Target, a DUF1653 domain-containing protein from Candidatus Moranbacteria: MLAGRQYFHYKHPELCYTVVDSVVIEETDGVWVLYRVDNESLKGIVFLRLIESFFNEVVITGKKMKRFSLAEI

Starting binder, a 90-residue minibinder: SRERLRKKYLKSAERIKKQVEEQSKEGGESEEVFKQIEEIIQFFKAIFENIRLVSLDKNGNVPIDGRFDPVYIVDDGDDKQDEVLKEFLQ

Modelled complex:
């Protein structure tokens, strides 16, 4: 069962990502988010990112920004 | 085992909760912080039903669901993600 929530990344707000799953990678001590790019040209690209990284902030030119912003429903 | 997976999920949820709380102490607005905490809680509720344990292969790849597209593991930055996107956007 997939989460289905959509997010925008701060560097490419024109691309939408869908969270499709999560996994625990046994060799790590963490939960990883599986997310897919919703662009037709990029269909099939899937990323795995540590969940803390998914929800953290980045500092761009001295300003804090969310790495991923939840798309409004 | 499921107990081991549950412990890892609870540990991760606690770390993220502390992360958000520390961010709010640095001057975030109360309503925005509350929304972020709620978003994370809903995220964990949604994925908790599909807890999966996987192991890395020798090349550091994650075999997810057997019939999946290539999975790219990214670190705590965005350089790897950008590199992958640029390769396919060309």
């Amino acid at each position: 069962m997939l989460a289905g929530r959509q997010y925008f990344h701060y560097k490419h707000p024109e691309l939408c990502y869908t969270v499709v799953d999560s996994v625990v990678i046994e060799e790590t001590d963490g939960v990883w988010v599986l997310y897919r790019v919703d662009n037709e040209s990029l269909k099939g690209i899937v990323f795995l990112r540590l969940i803390e990284s998914f929800f953290n902030e980045v500092v761009i030119t001295g300003k804090k920004m969310k790495r991923f912003s939840l798309a409004e429903i | 085992s499921r107990e081991r997976l549950r412990k890892k999920y609870l540990k991760s949820a606690e770390r993220i909760k502390k992360q958000v709380e520390e961010q709010s102490k640095e001057g975030g607005e109360s309503e925005e912080v509350f929304k972020q905490i709620e978003e994370i809680i809903q995220f964990f509720k949604a994925i908790f039903e599909n807890i999966r344990l996987v192991s890395l292969d020798k090349n550091g790849n994650v075999p997810i669901d057997g019939r999946f597209d290539p999975v790219y593991i990214v670190d705590d930055g965005d350089d790897k993600q950008d590199e992958v996107l640029k390769e396919f956007l060309q």

The site wraps around the target's sheet. The binder's first two helices cover target V24, V31, I51 and F55, and the following loop pairs with the backbone at target V24 and E26. A short binder strand runs alongside target V46–L48, and the remaining loop and third helix reach target H9, Y10, R49 and L42. The structures and binding outcomes here all come from computation, and none has been measured. Mutations are always in the binder, and each mutant is compared with the baseline, the best design up to that point.

Q42D+Y72K has a negative predicted effect. D42, in the second helix, forms a salt bridge with target R5, which Q42 only rested against. On the strand, however, Y72 lay against target I45 and F47 and made backbone hydrogen bonds to V46 and L48, and K72 keeps none of this. The disrupted pairing probably outweighs the new salt bridge.

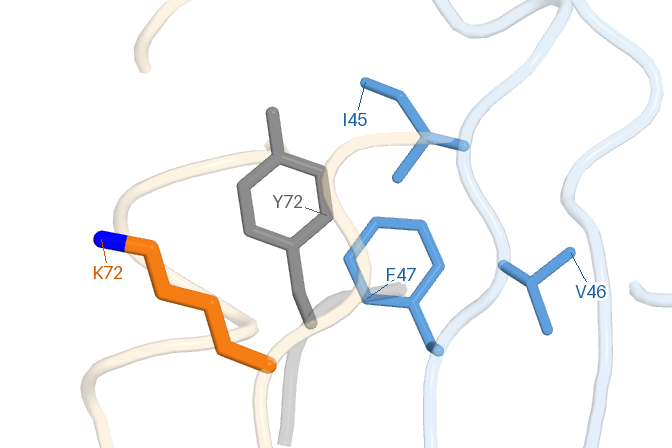
Y72K near target I45, V46 and F47, with the old side chain gray, the new one orange and the target's residues blue. Throughout, dashed lines are the polar contacts of just the one model drawn; a bond that most other predictions lack is treated as absent in the text.

For E39K+I64T+D76E+D82L, the predicted effect is strongly negative. The mutant cannot be placed reliably, so its contacts are unknown. In the baseline, E39 hydrogen-bonds to target Y7, I64 touches target L34, D76 hydrogen-bonds to target S53 and N56, and D82 pairs with target K11. Any of these could be involved.

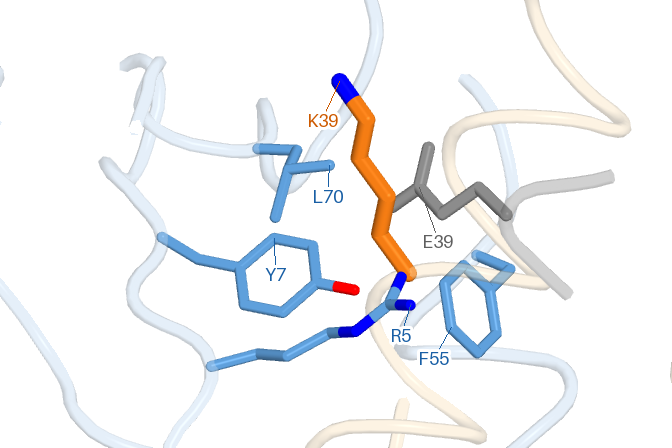
E39K laid onto the earlier design's pose, with target R5, Y7, F55 and L70.

Y9F+D69K comes out about neutral. Either ring at position 9, in the first helix, only grazes target V31. K69 gives up the salt bridge that D69 made with target R36, which suggests that this loop contact is dispensable. The starting design remains the baseline.

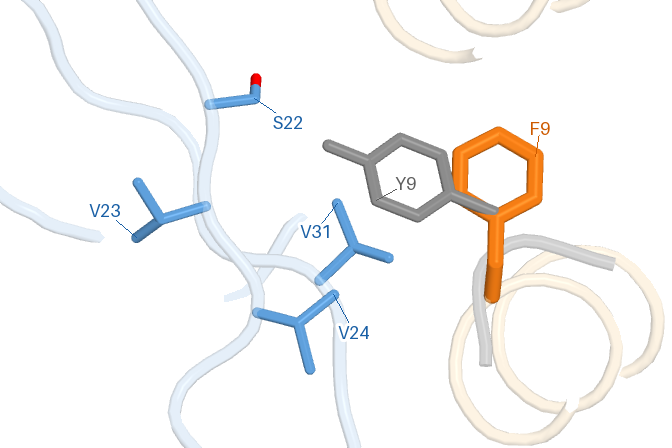
Y9F beside target S22, V23, V24 and V31.

S12R+D65S+D78T+F88W gives a large negative predicted effect. There is no trustworthy model of the complex. D65 had no stable contact, whereas S12 sat against target V31 and E52, and F88 against target L42 and I45. D78 hydrogen-bonded to target H9 and Y10 and paired with R49 and R67. Threonine cannot supply that charge, though the bulkier R12 or W88 could also be responsible.

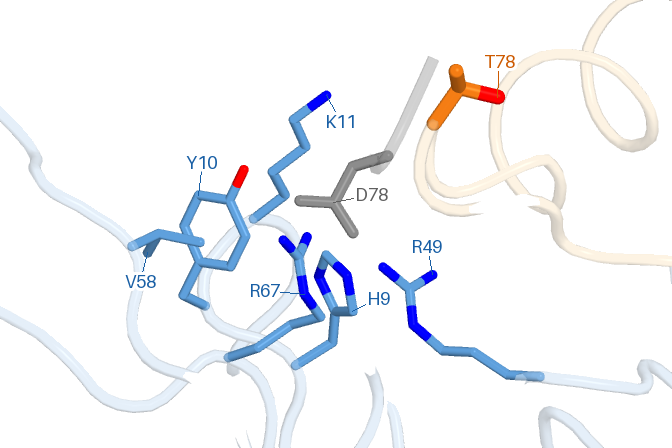
D78T among target H9, Y10, K11, R49, V58 and R67.

With F68Y+D69K+P70E+F88Y, the predicted effect is positive. Y68 settles against target L34 and V46, where F68 had no lasting contact. K69 makes a backbone hydrogen bond to target G44, and E70 makes them to G44 and V46. Proline has no amide hydrogen to donate, so replacing it plausibly lets the strand pairing extend. Y88 keeps the old contacts with target L42 and I45. No single mutation can be credited, and all four enter the baseline.

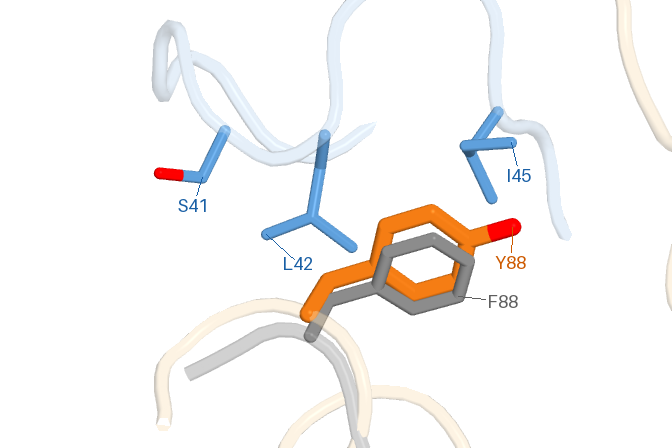
F88Y next to target S41, L42 and I45.

Q36F+L89S makes little predicted difference. F36, in the second helix, trades a hydrogen bond to the backbone of target F55 for side-chain contact with F55 and K66. Near the binder's C-terminus, S89 loses the contact with target L42. The changes may cancel or may both be minor, and neither is kept.

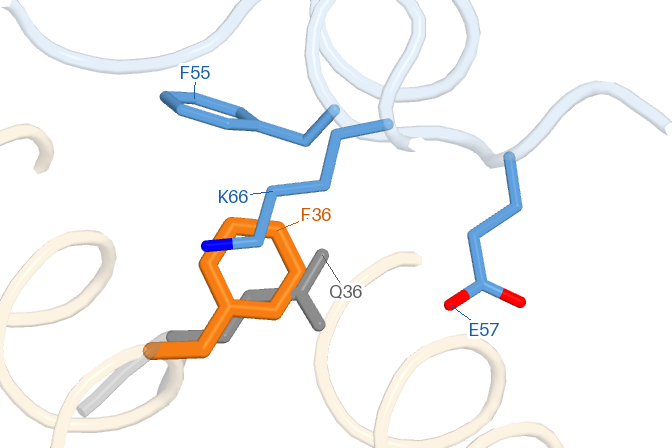
Q36F with target F55, E57 and K66.

The predicted effect of I47L+L53Q is positive. At the end of the second helix, L47 reaches target L2 and S22, whereas I47 touched V31, which binder Y9 now covers along with V24. Q53 lies against target V24 and E26 as leucine did. Leucine's shape may fit better at 47, and a polar side chain may suit the acidic neighbor of 53. Both carry forward, although binder R4 and K11 lose their salt bridges to target E26 and D29.

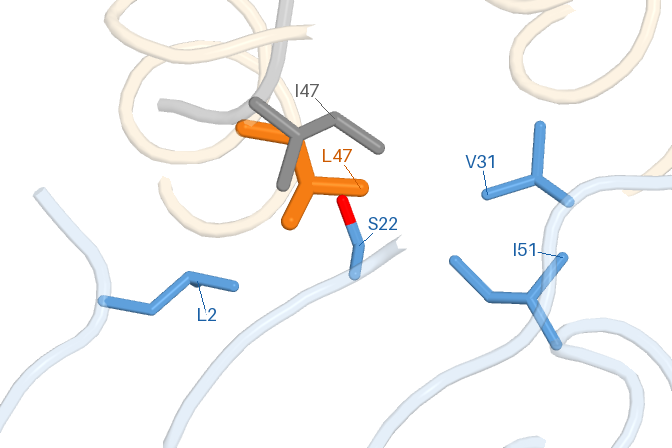
I47L among target L2, S22, V31 and I51.

Q53M+S55E is negative in the prediction. M53 keeps the same neighbors as Q53. S55 hydrogen-bonded to target E26, and E55 instead puts a negative charge next to that carboxylate, making repulsion the likely cost. The first helix's salt bridges return without rescuing the mutant.

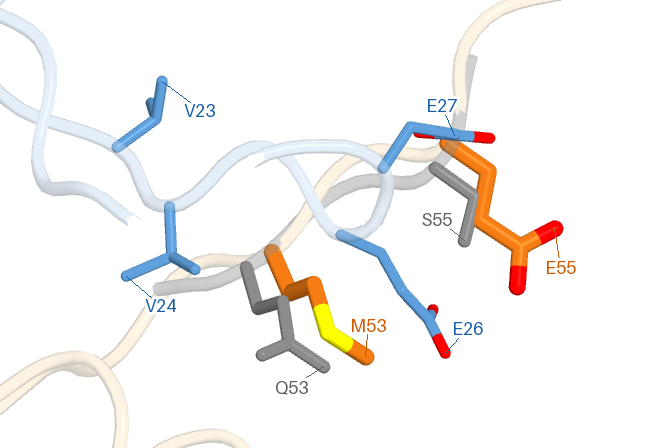
Q53M+S55E alongside target V23, V24, E26 and E27.

K11R+E39S+Y72P+L85A has a strongly negative predicted effect. R11 gains a salt bridge with target D29, but S39 scarcely reaches target L70. P72 loses the backbone bonds to target V46 and L48, as expected of proline in a paired strand. In the third helix, A85 retains target L42 but lets go of H12, L15 and F47. The damage may well be shared.

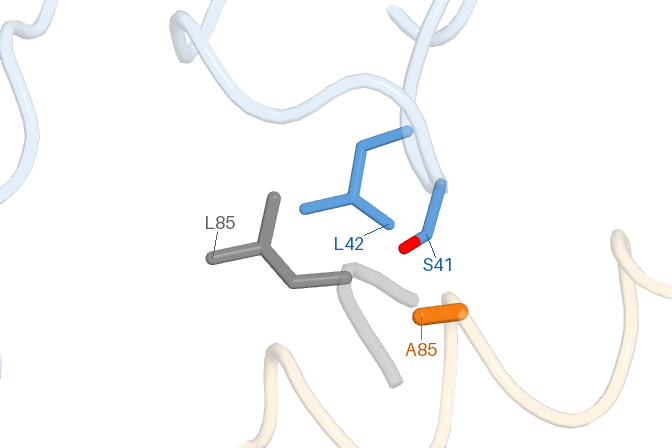
L85A with target S41 and L42, the old binder laid onto the new pose.

For F43A+R67K the predicted effect is negative. F43, in the second helix, filled a largely hydrophobic pocket lined by target L2, R5, V19, V33, I51 and F55, and alanine is probably too small for it. R67 only brushed target D21 and K67 has no stable contact, so that swap seems the smaller factor.

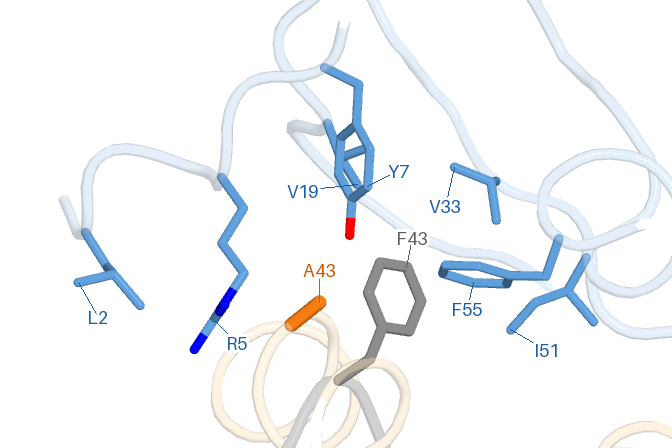
F43A with target L2, R5, Y7, V19, V33, I51 and F55.

E39R+N50E gives a negative predicted effect. R39 still touches target L70 but brings a positive charge close to target R5. E50, in the loop, loses only a marginal contact with target D21. Repulsion at 39 is the more evident explanation, and it would also fit the earlier lysine there.

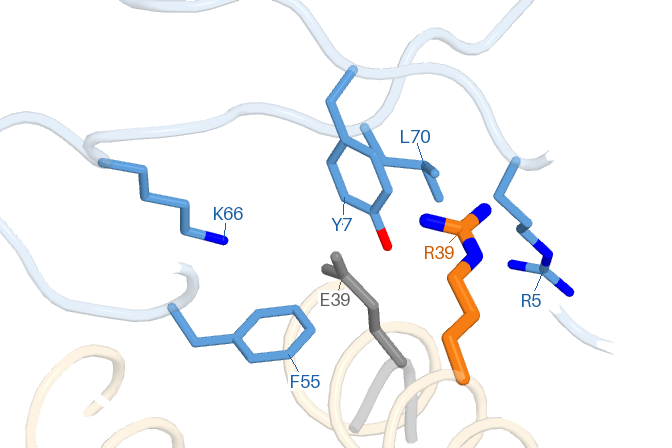
E39R near target R5, Y7, F55, K66 and L70.

V54F+D82Q leaves the prediction essentially unchanged. F54 shifts its side-chain contact from target V23 to L34 and L48 while preserving the backbone bonds to V24 and E26. Q82 exchanges a salt bridge with target K11 for a hydrogen bond to H12. These look like even trades, and the baseline stays.

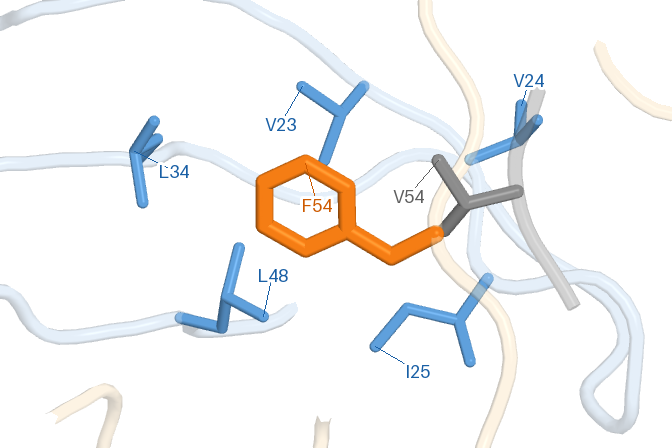
V54F among target V23, V24, I25, L34 and L48.

Q23R+F43L has a positive predicted effect. In the first helix, Q23 hydrogen-bonded to the backbone of target E57. R23 forms a salt bridge with E57 and bonds to the backbone of target F55, a good use of a long cationic side chain. L43 keeps only F55 from the phenylalanine's pocket, so the contacts do not show why it would help, and it may simply be tolerated. Both join the baseline.

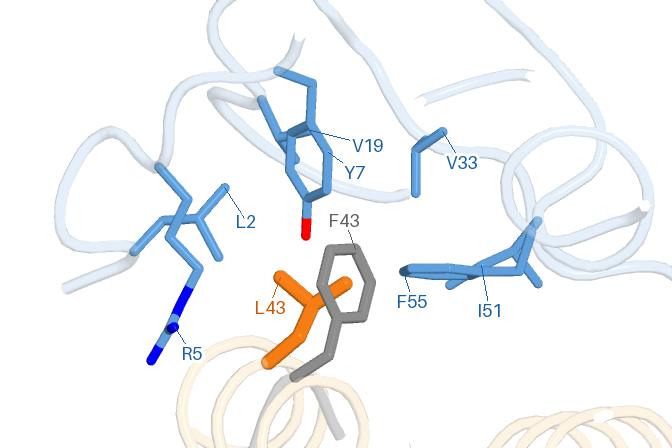
F43L with target L2, R5, Y7, V19, V33, I51 and F55.

R15E+L47Y+D75G+L85M is strongly negative in the prediction. E15 loses the salt bridge to target E52, and Y47 loses target L2 and S22, while binder Y9 comes away from target S22 and V24. Position 75 stays peripheral, and M85 keeps similar contacts, swapping target L15 for V37. That points toward the charge reversal or the larger ring at 47.

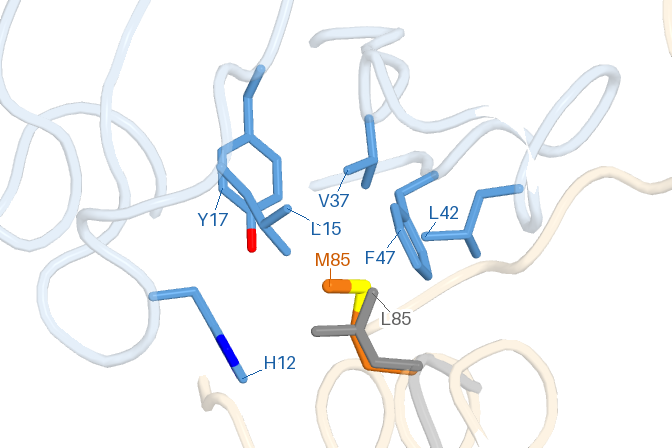
L85M among target H12, L15, Y17, V37, L42 and F47.

The predicted effect of R52N+Y72S is negative. Both positions keep their backbone hydrogen bonds. However, N52 loses the salt bridge to target D21 and the contact with V23, and S72 still touches target F47 but no longer I45. Backbone pairing alone appears insufficient, with at least one of the longer side chains contributing.

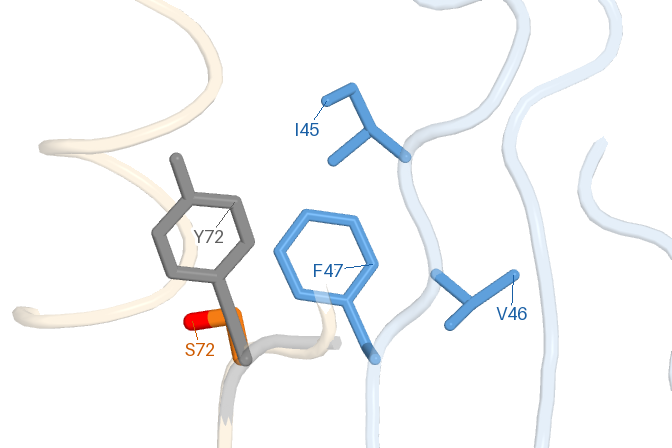
Y72S beside target I45, V46 and F47.

V33G+I40V+Q42S+L43F yields a negative predicted effect. F43 refills its pocket, S42 hydrogen-bonds to target R5, and V40 still touches target F55, so the contacts do not explain the result. Position 33 has no stable target contact, but glycine there could destabilize the second helix. This mutant therefore cannot settle whether leucine or phenylalanine is preferable at 43.

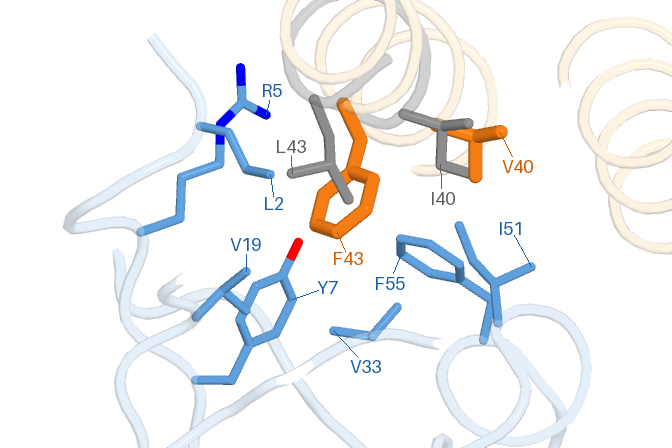
L43F+I40V with target L2, R5, Y7, V19, V33, I51 and F55.

With R4V+L56N, the predicted effect is strongly negative. Neither side chain at position 4 holds a contact in this comparison. In the loop, N56 retains the backbone bond to target E27 but loses leucine's contact with I25. Uncovering that hydrophobic residue is the likeliest cause, although valine could also weaken the first helix.

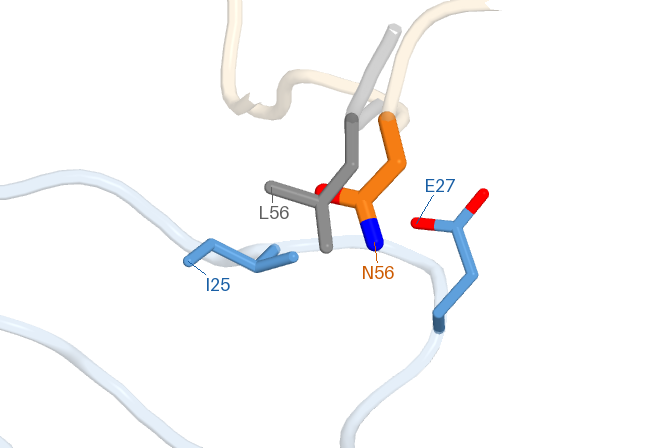
L56N next to target I25 and E27.

Y9L+Q42D+Y72E+D78E produces a large negative predicted effect. L9 keeps target V31 but loses S22 and V24. E72 stays paired but loses target I45. E78 still pairs with target R67, yet gives up the R49 salt bridge and the Y10 hydrogen bond, suggesting that length matters here as well as charge. D42 again pairs with target R5, which does not make up the difference.

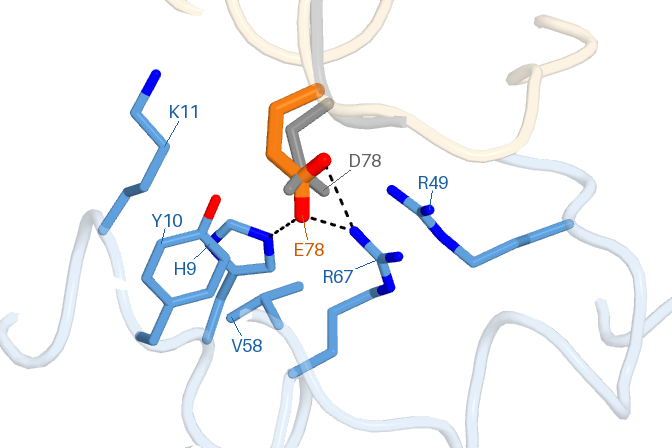
D78E among target H9, Y10, K11, R49, V58 and R67.

The best design overall carries Q23R+F43L+I47L+L53Q+F68Y+D69K+P70E+F88Y. Its modelled interface is confident, and it is predicted to bind far better than the starting design.

Final binder: SRERLRKKYLKSAERIKKQVEERSKEGGESEEVFKQIEEIIQLFKALFENIRQVSLDKNGNVPIDGRYKEVYIVDDGDDKQDEVLKEYLQ

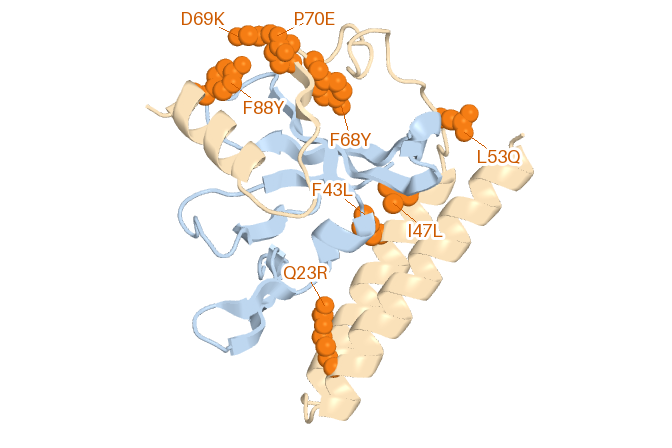
The whole final complex, with the target pale blue, the binder pale orange and the side chains that differ from the start as orange spheres.

Bearing in mind that the mutations were tried in groups, the predictions favor a binder that pairs with the target's backbone in two places: binder 52–56 along target V24–E27, and binder 69–74 along target G44–L48. They favor hydrophobic or aromatic cover around that pairing, with binder L56 on target I25, Y68 on L34 and V46, Y72 on I45 and F47, and L85 on L42 and F47. In the second helix, leucine suits position 47, and 43 appears to need more than alanine without requiring a ring.

Among polar residues, the predictions favor binder D78 at target R49 and R67, binder arginines at 15, 23 and 52 facing target E52, E57 and D21, and the neutral S55 beside target E26. They disfavor proline in the pairing strand, small or polar replacements for the hydrophobic cover, a positive charge at 39 near target R5, and a negative charge at 15 or 55.